# Shaping a minibinder against an Acetobacter Mor domain protein

The target is a Mor transcription activator domain-containing protein from Acetobacter, or possibly one domain of it.

Target sequence: MTISAPHTISWLVDAVGDDVALQFLESCAGQRLTVPMKADGSRLASLYGEDVARAICARHGGLHWFVPTCKSWRVAHYARMGMTVNEMAQRAGITFQGVHALLKSGGGRPPRERSVDPRQPDLF

Its site combines a strand bearing hydrophobic side chains, neighbouring loops and helices, and a greasy C-terminal tip. The binder has 92 residues and three helices.

Starting design: MKLKKGKKLSDYEEERAEEIFLRRLDEALLEARKNPGDPKTVRRLIKKAESQFERFVELLKGSKSFERILEKAFDDFIDQLKELLREAKKNQ

Predicted structure:
């Protein structure tokens, strides 16, 4: 079963793999980062590793970046690791009911019936 | 994703809205960075983003704490575009 990363983080997952990206998100999800222009010698590299910092700086260097929360993706991975619903809720920073909702909605993928209607102007 | 105006968002709906919104901001920043000497392009991206956010906020009124989180991300995004605009004007 493939756990698809959302577009906002798939570039990082491609660069460093699921486990490293998950660790980064557990530290930084929902935070606003000031991303340095260069990874080398950066605080970002010292905290999260050169590969993570390199990928982030290549994409967002010199910018502020709101790190996506990726709750569905994280919950899907925690479930694959065999965590209980209570453990998943704790790790993802959501409620017990929120974990169930995310798992029912197809962890890492949206339900098809919630696809964007091209005639609805407000979101797209 | 179809959001109902004024209704509190589920955790799934918040995540989908976050993903879509942040992806659009990321794409706009990347486009602005490709055209650093062109203030007209950066101004257009700012105006487009402001219009999109105003419409997006109307859908989020039922989820005030989530709206507030995305508003901060949007404010940071606009500040970065305005900085790129200042740099583009210097290069004219």
């Amino acid at each position: 079963m493939t756990i698809s990363a959302p577009h906002t983080i798939s570039w990082l997952v491609d660069a460093v793999g699921d486990d490293v990206a998950l660790q980064f998100l557990e530290s930084c999800a929902g935070q606003r980062l000031t991303v340095p222009m260069k990874a080398d010698g950066s605080r970002l590299a010292s905290l999260y590793g050169e590969d993570v910092a390199r990928a982030i700086c290549a994409r967002h260097g010199g910018l502020h970046w709101f790190v996506p929360t990726c709750k569905s993706w994280r919950v899907a991975h925690y479930a694959r690791m065999g965590m209980t619903v209570n453990e998943m809720a704790q790790r993802a920073g959501i409620t017990f009911q929120g974990v169930h909702a995310l798992l029912k909605s197809g962890g890492g993928r949206p339900p098809r019936e919630r696809s964007v209607d091209p005639r609805q102007p407000d979101l797209f | 994703m179809k959001l109902k105006k004024g209704k509190k968002l589920s955790d799934y709906e918040e995540e989908r809205a976050e993903e879509i919104f942040l992806r659009r901001l990321d794409e706009a920043l990347l486009e602005a960075r490709k055209n650093p000497g062109d203030p007209k392009t950066v101004r257009r991206l700012i105006k487009k983003a402001e219009s999109q956010f105003e419409r997006f906020v109307e859908l989020l009124k039922g989820s005030k704490s989530f709206e507030r989180i995305l508003e901060k991300a949007f404010d940071d995004f606009i500040d970065q575009l305005k900085e790129l605009l200042r740099e583009a004007k210097k290069n004219q």

All structures and outcomes here are computed predictions, untested by experiment. Each step changes binder residues in the best design so far and is judged against that design.

## Step 1

Q: What does Glu13Lys + Glu18Ala do?

A: It is predicted to weaken binding. Glu13 has no stable target partner, but Glu18 hydrogen-bonds to the backbone and side chain of target Thr69. Alanine's methyl cannot do this, a plausible cost, though the variant has no reliable pose to inspect.

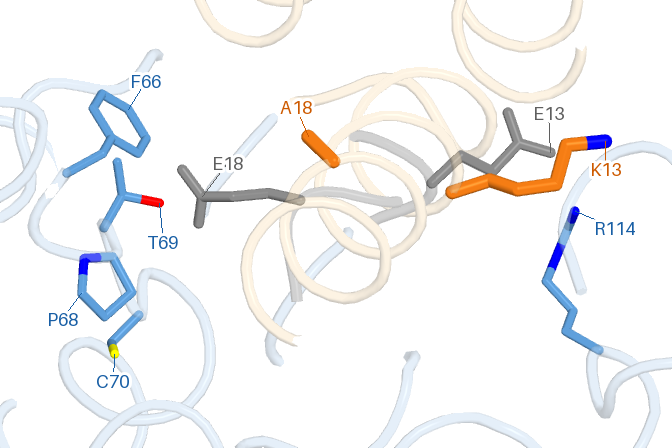
Glu18Ala + Glu13Lys is overlaid on the earlier pose near target Thr69 and Arg114, with old side chains gray, new ones orange and target residues blue. In every panel, a dashed line is a polar contact in that particular model; only those that persist from model to model count as bonds in the text.

## Step 2

Q: How does Tyr12Asn + Glu19Pro fare?

A: It ranks lower, and its placement is uncertain. Tyr12 had rested on target Ser105, while Glu19 met target Pro6 and the His7 backbone. Asparagine offers less surface, and proline may distort the first helix.

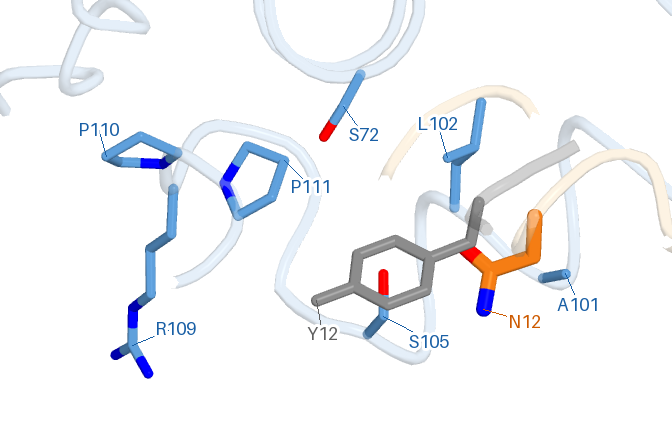
Tyr12Asn is shown beside target Leu102 and Ser105.

## Step 3

Q: What about Glu18Arg + Ile20Val?

A: Predicted binding weakens, with no clear pose. Arginine reverses the charge facing target Thr69, and valine shortens a side chain that lay against target Leu123 and Phe124. Either could be responsible.

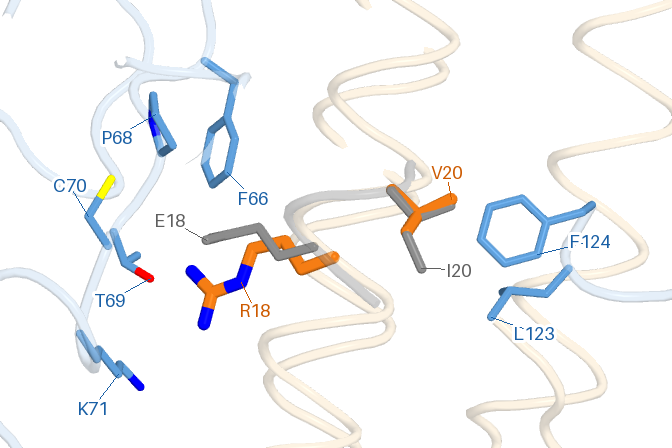
Glu18Arg + Ile20Val is overlaid on the earlier pose near target Thr69, Leu123 and Phe124.

## Step 4

Q: Where does Lys2Tyr + Glu19Asp land?

A: It ranks about level, so the starting design stays. Lys2 has no lasting target contact, and aspartate keeps the charge that faced target Pro6 and His7. The variant cannot be placed confidently, so those contacts may or may not survive.

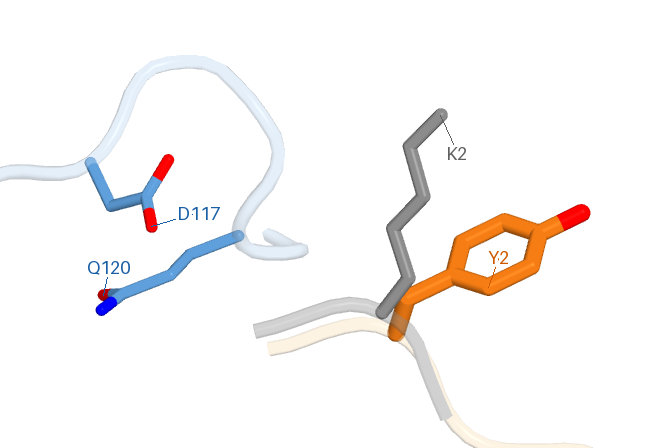
Lys2Tyr appears with target Asp117 and Gln120.

## Step 5

Q: What follows from Asp26Glu + Leu30Phe?

A: The pair ranks far higher and becomes the best design so far. Both old residues, on the first helix, only grazed the target. Glu26 now forms a salt bridge with target Arg59, leans on His60 and hydrogen-bonds to Trp65. Phe30 covers target Arg59, His60 and Leu63.

Longer reach and broader surface seem to outweigh packing lost at binder Glu19 and Leu22, but the two changes cannot be judged separately.

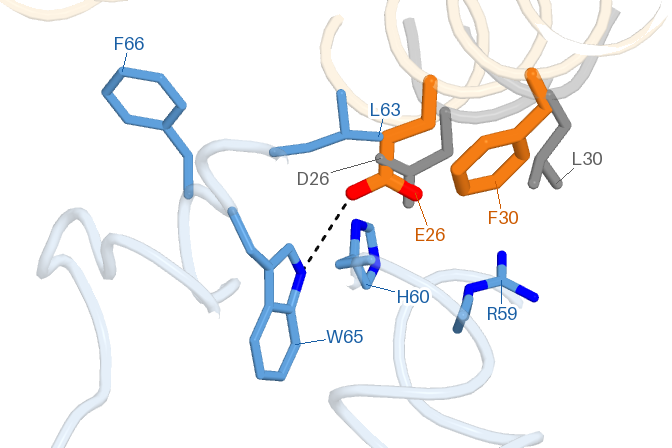
Asp26Glu + Leu30Phe faces target Arg59, His60, Leu63 and Trp65.

## Step 6

Q: How does Lys64Pro + Asp76Asn compare?

A: It ranks lower. Neutral Asn76 still hydrogen-bonds to target Arg32 but gives up aspartate's salt bridge. Binder position 64 makes no steady contact either way, though proline could unsettle the third helix.

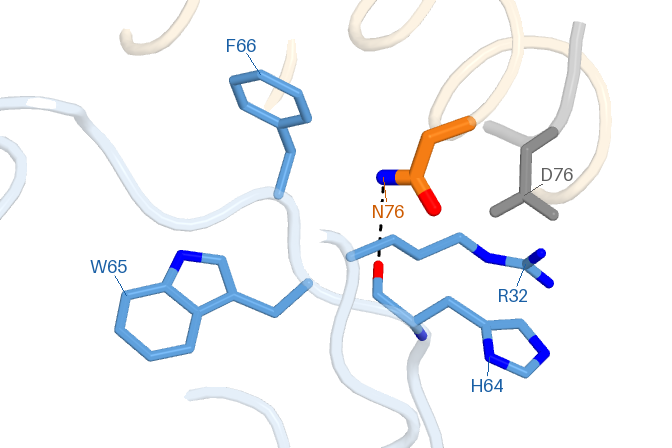
Asp76Asn is drawn with target Arg32 and His64.

## Step 7

Q: What happens with Lys7Met + Phe30Val?

A: Binding is predicted to weaken greatly, and no dependable pose emerges. Loop residue Lys7 had no regular partner, whereas Phe30 covered target Arg59, His60 and Leu63. Valine is short and branches near the backbone, which may suit this helical position poorly.

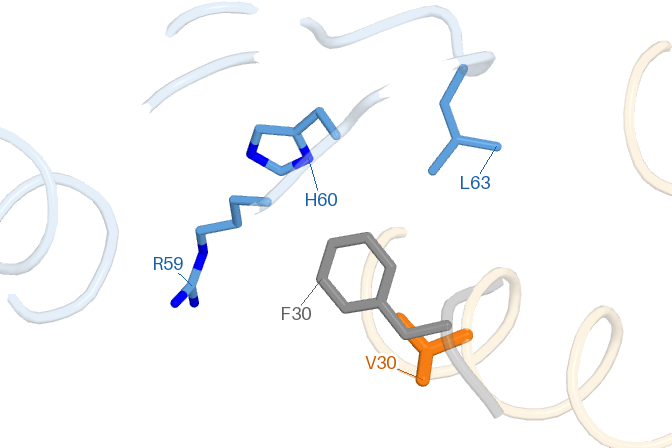
Phe30Val sits by target Arg59, His60 and Leu63.

## Step 8

Q: And Leu9Glu + Arg24Asn?

A: This ranks far lower, with its docking unresolved. Arg24 had lain against target Phe124 and hydrogen-bonded to its backbone, which asparagine may be too short to reach. Leu9 had no steady target contact, but a charge there might disturb the binder's own loop.

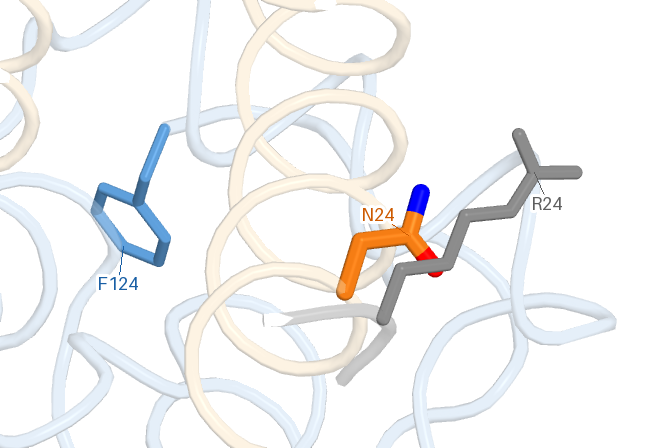
Arg24Asn is shown next to target Phe124.

## Step 9

Q: What is the effect of Glu13Trp + Glu19Ile?

A: Predicted binding drops sharply, leaving no trustworthy pose. In the best design so far, Glu13 forms a salt bridge with target Arg114, and Glu19 skims target Pro6, His7 and Thr8. Two hydrophobic replacements may fit these largely polar surroundings badly.

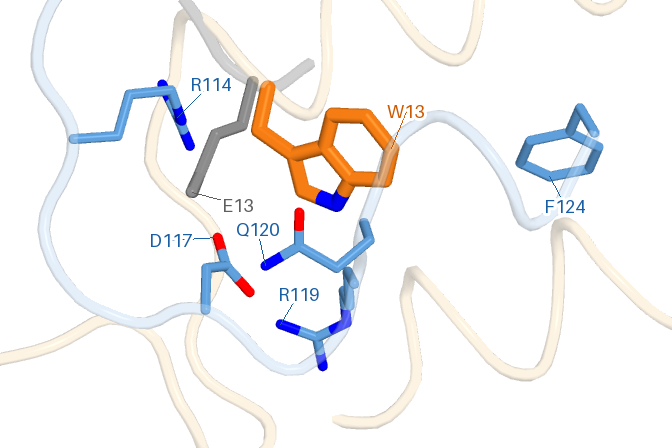
Glu13Trp is overlaid on the earlier pose near target Arg114 and Asp117.

## Step 10

Q: Where does Lys7Tyr + Phe56Val rank?

A: It ranks lower. Phe56 reaches from the second helix to target Phe124, and the smaller valine loses that contact. The binder shifts, and its Leu59 leaves target Leu123. Position 7 remains unengaged, so poorer packing on the target's tail is the likelier cause.

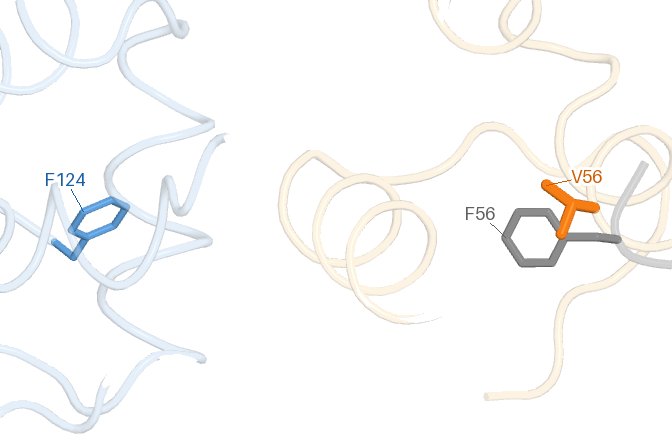
Phe56Val appears beside target Phe124.

## Step 11

Q: What comes of Glu15Thr + Gln80Thr?

A: It is predicted to weaken binding greatly and cannot be placed with confidence. Glu15 had hydrogen-bonded to the target backbone at Lys71 and Ser72, and Gln80 to that at His64. Threonine's short, branched side chain probably substitutes poorly for a carboxylate or an amide.

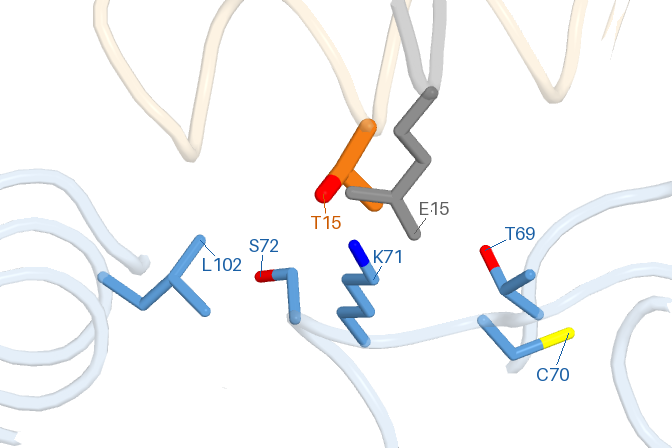
Glu15Thr is drawn near target Lys71 and Ser72.

## Step 12

Q: How does Tyr12Phe + Leu29Met turn out?

A: It ranks far lower. Phe12, lacking the hydroxyl, stays on target Leu102 and trades Pro111 for Ser105, while Met29 keeps leucine's contact with target Leu63. The binder moves, separating Glu26 from target Trp65 and Phe30 from target His60. Packing is gained elsewhere, so the contacts do not fully explain so large a fall.

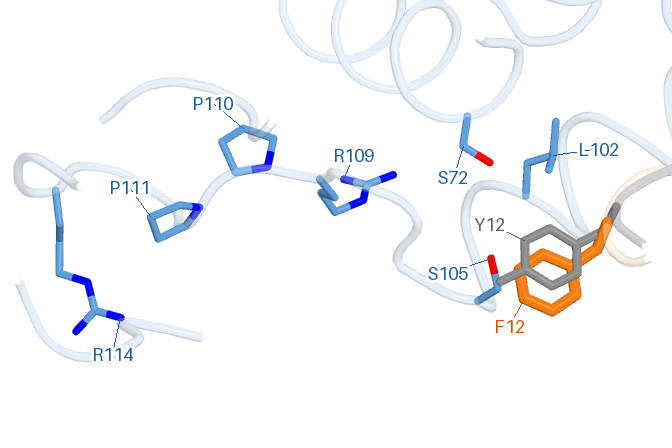
Tyr12Phe is shown among target Leu102, Ser105 and Pro111.

## Step 13

Q: What does Glu18Gln + Phe56Glu bring?

A: Weaker binding is predicted. Gln18 keeps the hydrogen bonds to target Thr69, and Glu56 still meets target Phe124, but the pose shifts and binder Leu59 loses target Leu123. Setting a carboxylate against that hydrophobic tail may be costly, as may removing the charge at position 18.

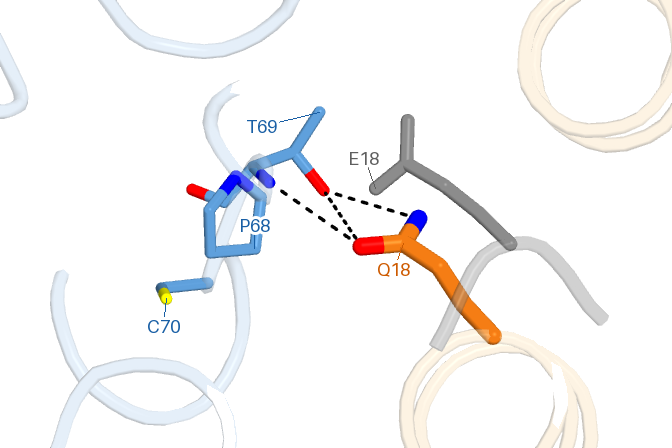
Glu18Gln faces target Pro68, Thr69 and Cys70.

## Step 14

Q: What about Arg23Met + Leu59Thr?

A: The design ranks far lower. Methionine preserves arginine's packing against target His7, although without the charge, while the smaller, polar Thr59 lets go of target Leu123. The binder repositions and Phe30 leaves target His60. These contacts alone do not clearly account for the size of the loss.

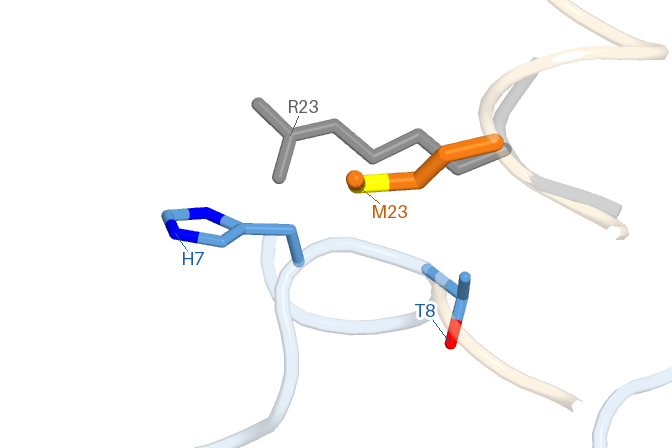
Arg23Met appears with target His7 and Thr8.

## Step 15

Q: How does Asp11Ala + Glu15Asp fare?

A: It is predicted to strengthen binding greatly, and both changes are carried forward. Asp11 only brushed target Thr95, whereas Ala11 nestles against Gly98 and Leu102 on a target helix. Asp15 keeps the hydrogen bonds to the backbone of target Lys71 and Ser72, though it loses the one to the serine side chain.

Shorter side chains may let the first helix settle closer. In the shifted pose, binder Glu18 and Leu22 both gain target Pro68. Binder Leu59 loses target Leu123 here too, so that contact appears dispensable.

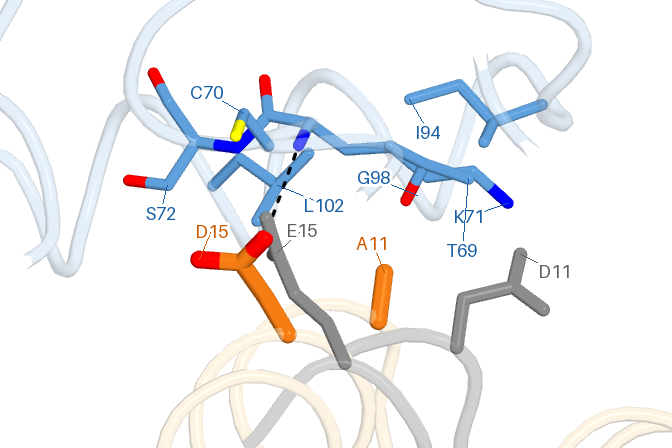
Asp11Ala + Glu15Asp is shown with target Lys71, Ser72, Gly98 and Leu102.

## Step 16

Q: What happens with Ala17Leu + Gln80Asn?

A: It ranks higher and becomes the best design so far. The shorter amide of Asn80 retains the hydrogen bond to the target His64 backbone and adds packing on target Leu63. Position 17, previously unengaged, now just grazes target Leu123.

The pose adjusts, bringing binder Phe21 and Arg24 onto target Phe124 and Leu123, respectively, while Glu26 loses target Trp65. Either change could drive the gain.

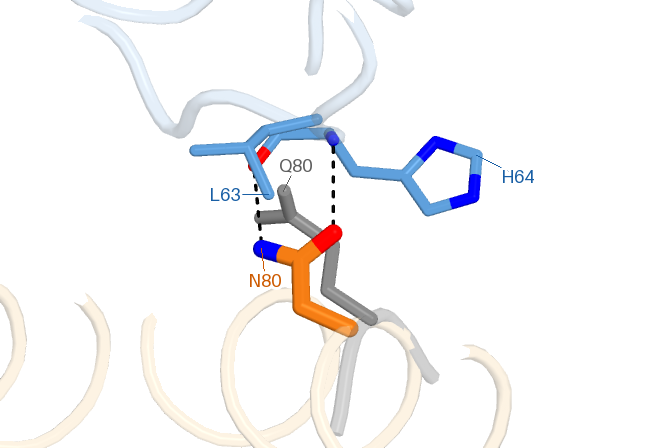
Gln80Asn is shown by target Leu63 and His64, with the old binder overlaid on the new pose.

## Step 17

Q: Where does Tyr12Lys + Leu22Val land?

A: It ranks lower. Lys12 still touches target Ser105, but Val22 reaches only target Thr8 and Phe66, where leucine also met Pro68. Thinner coverage of this hydrophobic patch may matter, as may losing the tyrosine.

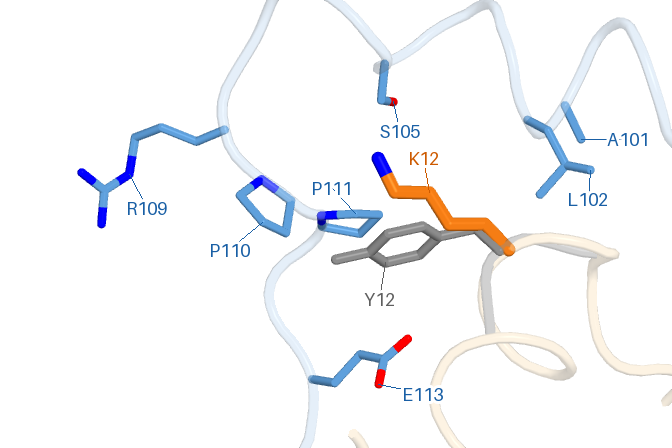
Tyr12Lys is drawn beside target Leu102 and Ser105.

## Step 18

Q: What follows from Phe30Glu + Phe53Ile?

A: The pair is predicted to weaken binding. Glu30 gives up the ring's contacts with target Arg59 and His60 and forms no salt bridge in return. Neither residue at binder position 53 engages the target, but isoleucine might alter the binder's core. The pose shifts, and binder Phe21, Arg24 and Leu25 lose packing on the target's tail.

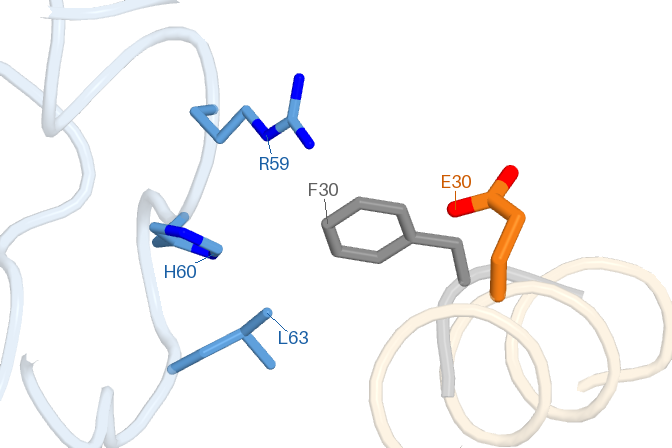
Phe30Glu appears near target Arg59, His60 and Leu63.

## Step 19

Q: What does Met1Leu + Phe30Leu do?

A: The ranking is about unchanged, and neither change is kept. Leu1 loses methionine's packing and backbone hydrogen bond with target Ser115, and Leu30 falls away from target Arg59 and His60. These contacts seem to add little. That suggests, without proving, that Glu26 matters more than Phe30 in step 5.

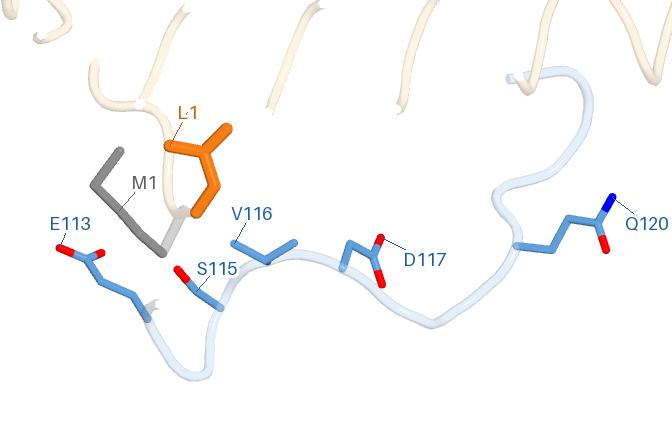
Met1Leu is shown with target Ser115, Val116 and Asp117.

## The resulting design

The overall best comes from step 16 and carries Asp11Ala + Glu15Asp + Ala17Leu + Asp26Glu + Leu30Phe + Gln80Asn. It ranks far higher than the start, and its interface is predicted with confidence.

Final sequence: MKLKKGKKLSAYEEDRLEEIFLRRLEEALFEARKNPGDPKTVRRLIKKAESQFERFVELLKGSKSFERILEKAFDDFIDNLKELLREAKKNQ

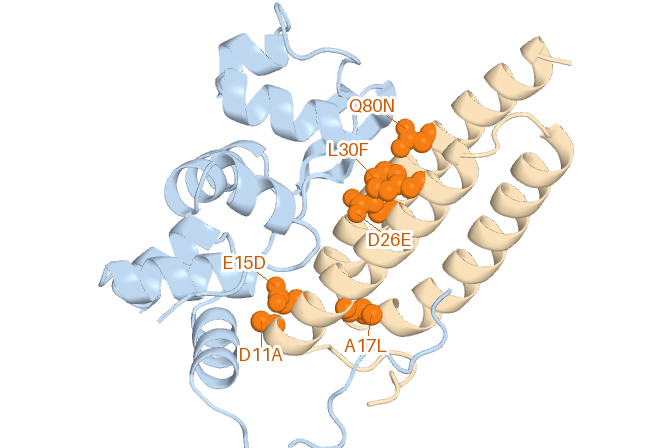
The whole final complex shows the target in pale blue, the binder in pale orange and side chains that differ from the start as orange spheres.

## What this target wants

Because the changes come in pairs, preferences at single positions are inferences. The predictions favor a first helix lined with acids of suitable length: Asp15 for the backbone of target Lys71 and Ser72, Glu18 for target Thr69, and Glu26 for target Arg59 and His60. On the third helix, they favor Asp76 opposite target Arg32 and an amide, Asn80, against the target His64 backbone.

For packing, they favor a small Ala11 against target Gly98 and Leu102, Tyr12 by target Ser105, Leu22 across target Phe66 and Pro68, and Leu29 on target Leu63. Target Leu123 and Phe124 are best surrounded by long or aromatic side chains, including binder Arg24 and Phe56. Binder position 30 appears to accept phenylalanine or leucine.

The predictions argue against proline within the helices, against removing the acids at binder positions 15, 18 and 76, against glutamate at 30 or 56, and against trimming large packing residues to valine or threonine.